# Side-chain replacements in a nanobody against a bacterial DUF86 protein

The target is a bacterial DUF86 domain-containing protein.

Target sequence: MNARRLRQLDYVGHMIDAIRLVHGYVEGTSREEFFADRKTQQAVILNILVLGEAATQLGNAYPEWAEQHSEVPWRSMRGMRNRLAHGYFEINLEVVWDTIKMSLPELEEKLAKVLHETPYREDL

Starting nanobody, numbered sequentially rather than by an antibody scheme: EVQLVESGGGVVQPGGSLRLSCAASGFTLSRSYSYWYRQAAGIERELIASIISPRNIYYVKSVKGRFTISRDNSENTMYLQMNSLRAEDTGLYYCATIPIVPPGAPRRQHWGQGTLVTVSS

All structures and binding changes described here are computed, not measured.

## CDR1 and the CDR3 periphery

Round 1 makes two binder replacements, Arg31 to Thr and Arg108 to Thr. Arg31 has no steady partner, and Arg108 only grazes target Leu124. In the model, the pair seems favorable to binding relative to the start, and the variant becomes the running best. Thr31 brushes target Arg20, and Thr108 brushes target Arg4, Tyr120 and Glu122. The gain may be indirect, since the backbones of binder Ile52 and Gly104 acquire hydrogen bonds to target Arg20 and His14, respectively, and binder Pro106 settles against target Arg4.

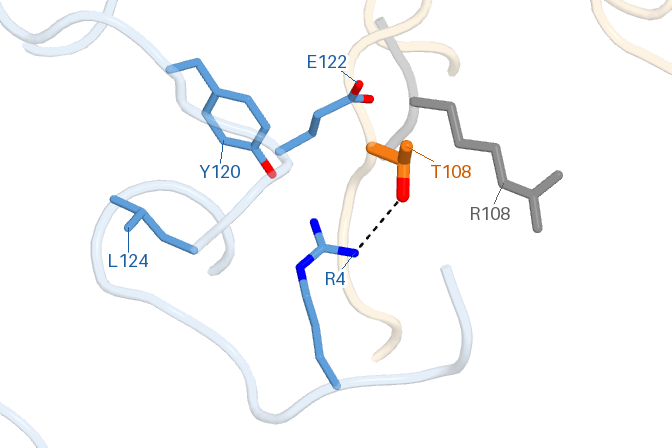
Arg108 to Thr, with the old side chain gray, the new one orange, and target Arg4, Tyr120, Glu122 and Leu124 blue. Dashes in these pictures mark polar contacts in a single prediction; a bond that most other predictions lack is treated as absent in the text.

Round 2 changes Pro102 to His, where the proline lightly touches target His14. In terms of predicted binding, this is a step backward from the running best. The histidine cannot be placed reliably, but proline's rigid ring may help shape CDR3.

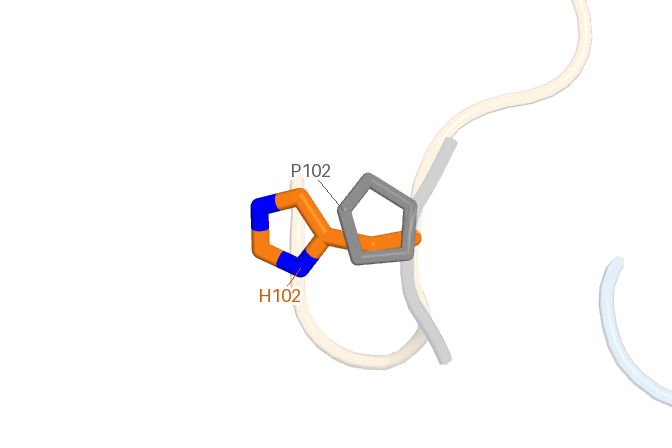
Pro102 to His, with no target residue near enough to draw.

## The central helical face

Round 3 changes Tyr33 to Phe in CDR1. The tyrosine lies against target Gly13, Ile16 and Leu115, and hydrogen-bonds to the Asp17 side chain and the Gly13 and Asp17 backbones. The modeled complex suggests that the replacement tightens binding versus the running best, and it is carried forward. Phe33 loses the hydrogen bonds but preserves the packing, so burying the hydroxyl may cost more than its bonds repay.

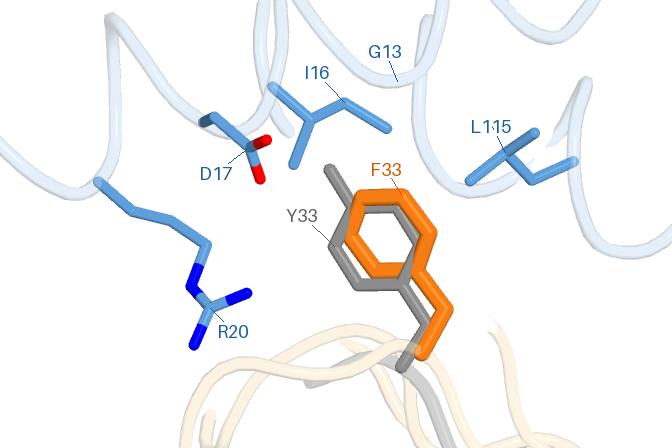
Tyr33 to Phe among target Gly13, Ile16, Asp17, Arg20 and Leu115.

Round 4 changes Ser50 to Leu in CDR2, where the serine touches and hydrogen-bonds to target His116. The predicted effect on binding, judged against the running best, is a large reduction. No dependable bound arrangement emerges. Leucine lacks the hydroxyl and is probably too bulky for this close approach.

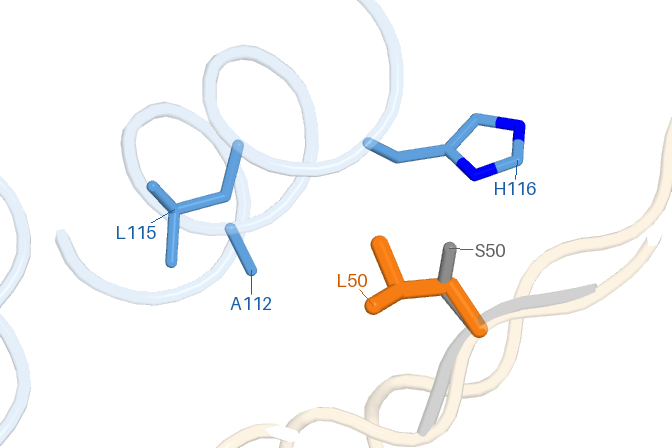
Ser50 to Leu, laid onto the earlier pose beside target Ala112, Leu115 and His116.

Round 5 combines Pro103 to Leu and Arg107 to Glu in CDR3. Pro103 grazes target His14. Arg107 forms a salt bridge with target Asp17, rests on Asp10 and Gly13, and makes backbone hydrogen bonds with Arg7 and Asp10. The variant is predicted to underperform the running best by a wide margin. Its placement is uncertain. Glutamate would plausibly be repelled by the aspartates, although losing the proline may also matter.

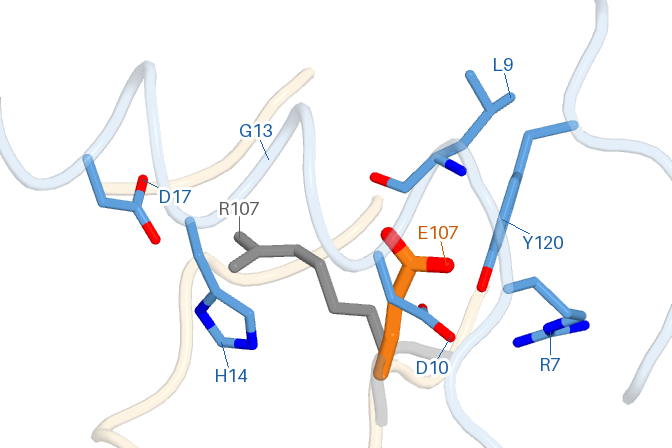
Arg107 to Glu, overlaid on the earlier pose near target Arg7, Asp10, Gly13 and Asp17.

Round 6 pairs Phe33 to Ile with Asn56 to Ser. Phe33 covers target Gly13, Ile16 and Leu115, while Asn56 in CDR2 hydrogen-bonds to target Glu108 and touches Ala112. Placed in the running best, the pair appears strongly unfavorable to computed binding. The new contacts are unresolved, but both smaller side chains could leave gaps.

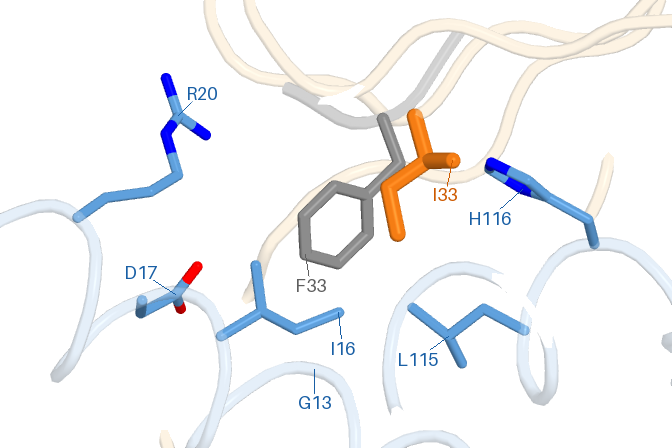
Phe33 to Ile with target Gly13, Ile16, Asp17 and Leu115.

Round 7 introduces Tyr35 to Arg and Arg107 to Gln. Tyr35 in CDR1 just reaches target Leu115, and Arg107 pairs with target Asp17. For predicted binding, this is a long step backward from the running best. The model settles on no clear orientation. Either the lost salt bridge or a new charge beside hydrophobic Leu115 could be responsible.

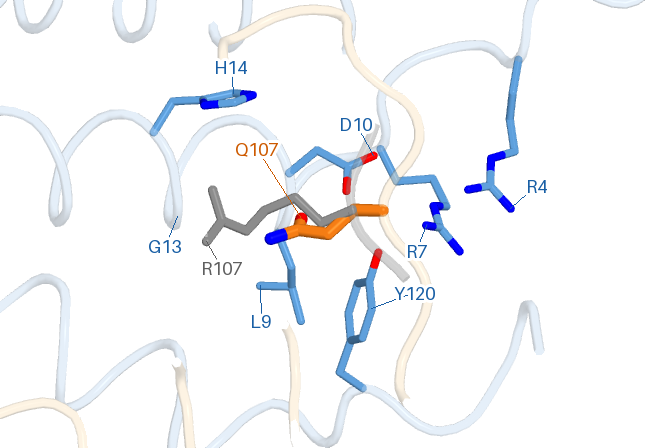
Arg107 to Gln, set on the earlier pose near target Arg7, Asp10, Gly13 and His14.

Round 8 changes Arg107 to Asn alone, removing the side chain that runs over target Asp10 and Gly13 to Asp17. Modeling suggests that this greatly loosens binding versus the running best. Although the complex is poorly defined, the result isolates position 107. Short, neutral asparagine probably lacks both the reach and the charge that this acidic patch favors.

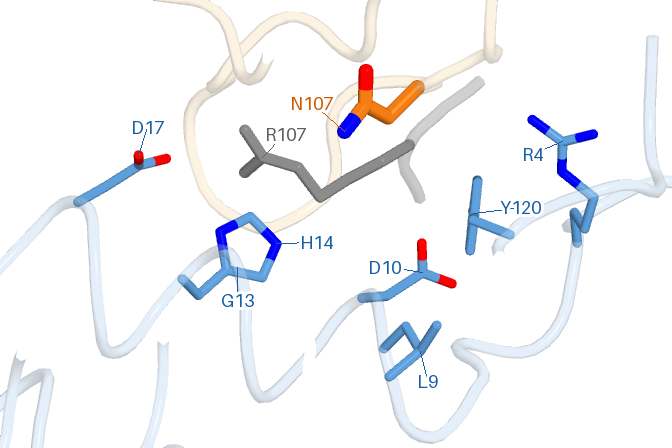
Arg107 to Asn, superimposed on the earlier pose with target Asp10, Gly13, His14 and Asp17.

## Around target Asp17, Arg20 and Tyr120

Round 9 combines Thr31 to Tyr and Ile100 to Asn. Thr31 brushes target Arg20, and Ile100 in CDR3 leans on target Asp17. Judged against the running best, the computed effect is a large reduction in binding. No trustworthy contacts are available to explain it, though crowding by the tyrosine or a poor asparagine fit is possible.

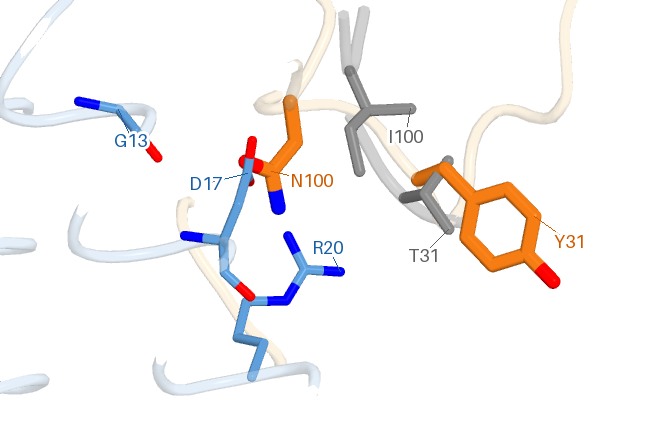
Ile100 to Asn and Thr31 to Tyr, laid onto the earlier pose with target Gly13, Asp17 and Arg20.

Round 10 makes three CDR3 replacements: Ile98 to Val, Ile100 to Ser and Thr108 to Arg. Ile98 rests on target Tyr120, Ile100 meets target Asp17, and Thr108 now skims target Arg4 and Asp123. The variant is predicted to outperform the running best, and all three replacements are kept. Val98 retains the Tyr120 contact, Arg108 lightly touches the same ring, and Ser100 hydrogen-bonds to Asp17. Target Arg20 packs against binder Thr31, loses a hydrogen bond to the binder's Ser30 backbone, and no longer lies near the like charge of binder Arg71. A hydroxyl plausibly suits Asp17 better than a hydrocarbon does, but no replacement can be credited alone.

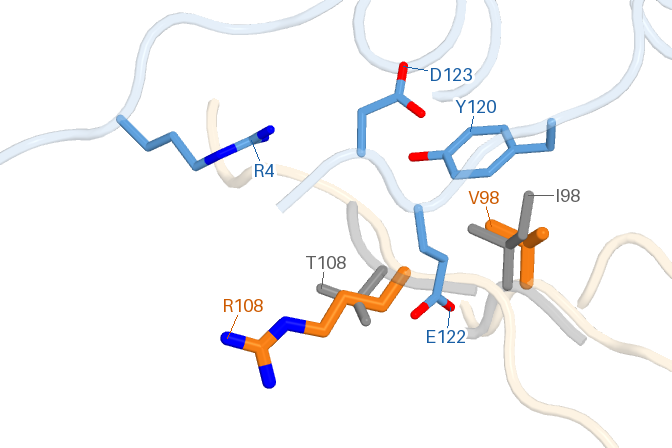
Thr108 to Arg and Ile98 to Val near target Arg4, Tyr120, Glu122 and Asp123.

## The CDR2 edge and neighboring loops

Round 11 combines Asn56 to Val, Tyr58 to Asp and Arg108 to Phe. Asn56 touches target Ala112, and Arg108 grazes target Tyr120. Tyr58 in CDR2 spans target Ala112, Lys113 and His116 and hydrogen-bonds to the Glu109 backbone. Added to the running best, the set seems highly unfavorable to predicted binding. Val56 contacts target Glu108 and Ala112, and Phe108 meets target Arg4, but Asp58 keeps only His116. Binder Arg107 also loses its backbone bond to target Arg7. Removing tyrosine's broad coverage of the helix is a likely contributor.

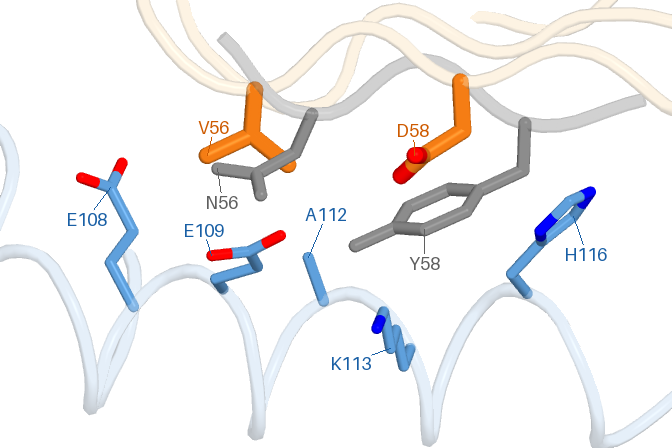
Tyr58 to Asp and Asn56 to Val along target Glu108, Glu109, Ala112, Lys113 and His116.

Round 12 changes Leu29 to Val, Ser53 to Thr and Val101 to Gly, one in each CDR. Leu29 has no consistent target contact, Ser53 hydrogen-bonds to target Glu108, and Val101 skims target His14 and Asp17. For predicted binding, this is neither a clear gain nor a clear loss, so the running best stands. Thr53 keeps the bond and adds packing on Glu108, while Val29 and Gly101 remain peripheral. Elsewhere, binder Asn56, Tyr58 and Arg107 gain hydrogen bonds, perhaps offsetting the loss of the Ser100 bond and of some packing by Ser50 and Ile52.

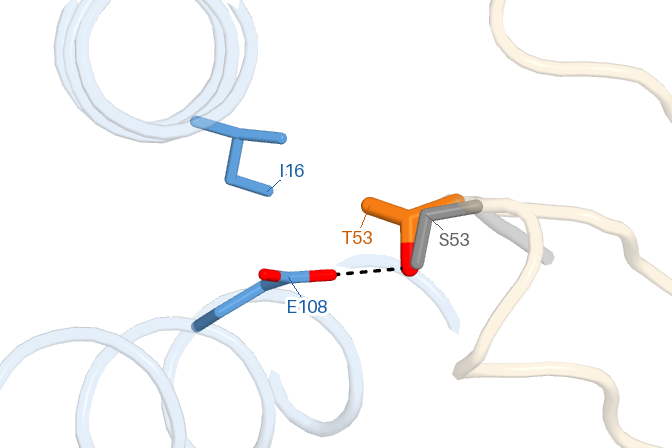
Ser53 to Thr beside target Ile16 and Glu108.

Round 13 introduces Phe33 to Tyr, Asn56 to Arg and Tyr58 to Phe. Phe33 sits on target Gly13, Ile16 and Leu115, Asn56 meets target Ala112, and Tyr58 bonds to the target's Glu109 backbone. The modeled complex suggests much looser binding than for the running best. Tyr33 regains hydrogen bonds to target Gly13 and Asp17, while binder Ser100 loses its own to Asp17. Arg56 bonds to the backbone of target Pro105 and touches Glu109 and Ala112. Phe58 keeps the ring contacts without the hydrogen bond. Round 3 makes Tyr33 a plausible contributor, but the effects are not separated.

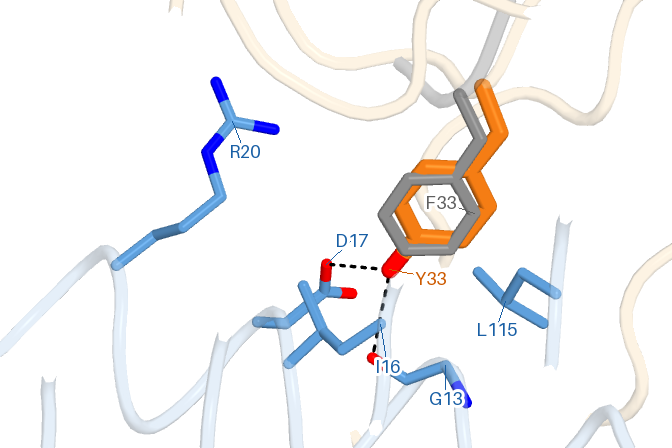
Phe33 to Tyr among target Gly13, Ile16, Asp17, Arg20 and Leu115.

Round 14 combines Ser50 to Tyr, Ser100 to Asp and Gly104 to Gln. The old residues hydrogen-bond to target His116, Asp17 and His14, respectively, Gly104 through its backbone. The expected effect on binding, against the running best, is a steep reduction. The binder's position is left undetermined. Crowding at His116, repulsion from Asp17 and strain in CDR3 are all possible causes.

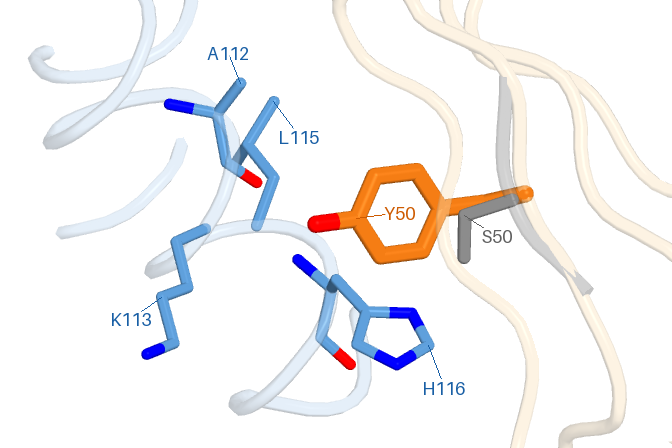
Ser50 to Tyr, overlaid on the earlier pose with target Ala112, Lys113, Leu115 and His116.

Round 15 pairs Phe33 to Ile with Val101 to Asn. Phe33 bridges target Gly13, Ile16 and Leu115, and Val101 brushes target His14 and Asp17. The variant is predicted to underperform the running best. Ile33 retains only Leu115, Asn101 keeps its light contacts, and binder Gly104 loses its bond to His14. Binder Arg107 gains a bond to the Gly13 backbone and packing on His14. Consistent with round 6, a branched side chain probably cannot span this site as a ring does.

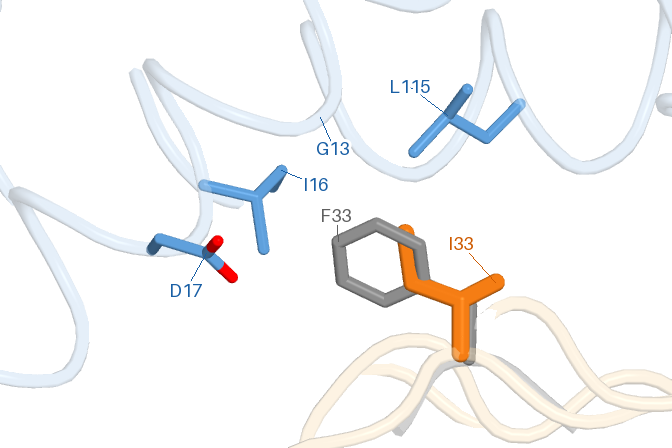
Phe33 to Ile beside target Gly13, Ile16, Asp17 and Leu115.

## The interface as a whole

The best design in the series comes from round 10 and is predicted to bind far better than the start, with a confidently modeled interface. It carries Thr31, Phe33, Val98 and Ser100, with position 108 returned to Arg.

Final sequence: EVQLVESGGGVVQPGGSLRLSCAASGFTLSTSFSYWYRQAAGIERELIASIISPRNIYYVKSVKGRFTISRDNSENTMYLQMNSLRAEDTGLYYCATVPSVPPGAPRRQHWGQGTLVTVSS

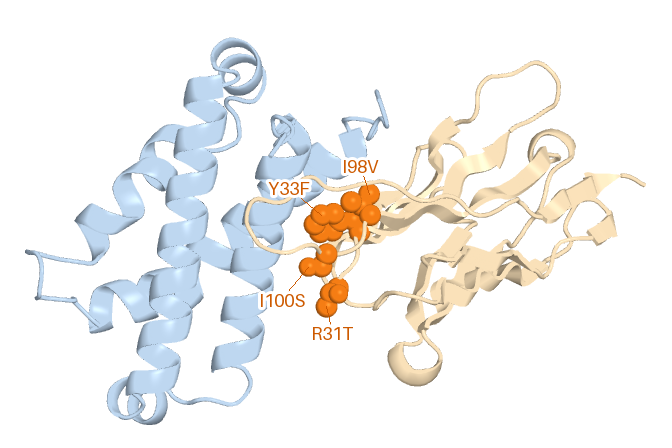
The final complex, with the target pale blue, the binder pale orange and side chains differing from the start as orange spheres.

The predictions favor a binder with a nonpolar aromatic ring at position 33, bridging target Gly13, Ile16 and Leu115, and a long, positive side chain at 107 that reaches target Asp17. They also favor a small hydroxyl residue at 50, beside target His116. Evidence from combined replacements supports Tyr58 along target Glu109 to His116 and Ser100 beside target Asp17. Binder Ile52 supplies further hydrophobic packing, and Arg55 a salt bridge to target Glu108, though neither is varied. Positions 29, 53 and 101 appear more tolerant.

The predictions disfavor bulk at 50, shorter neutral or acidic residues at 107 and histidine in place of Pro102. With less certainty, they also disfavor losing the ring at 33 or 58.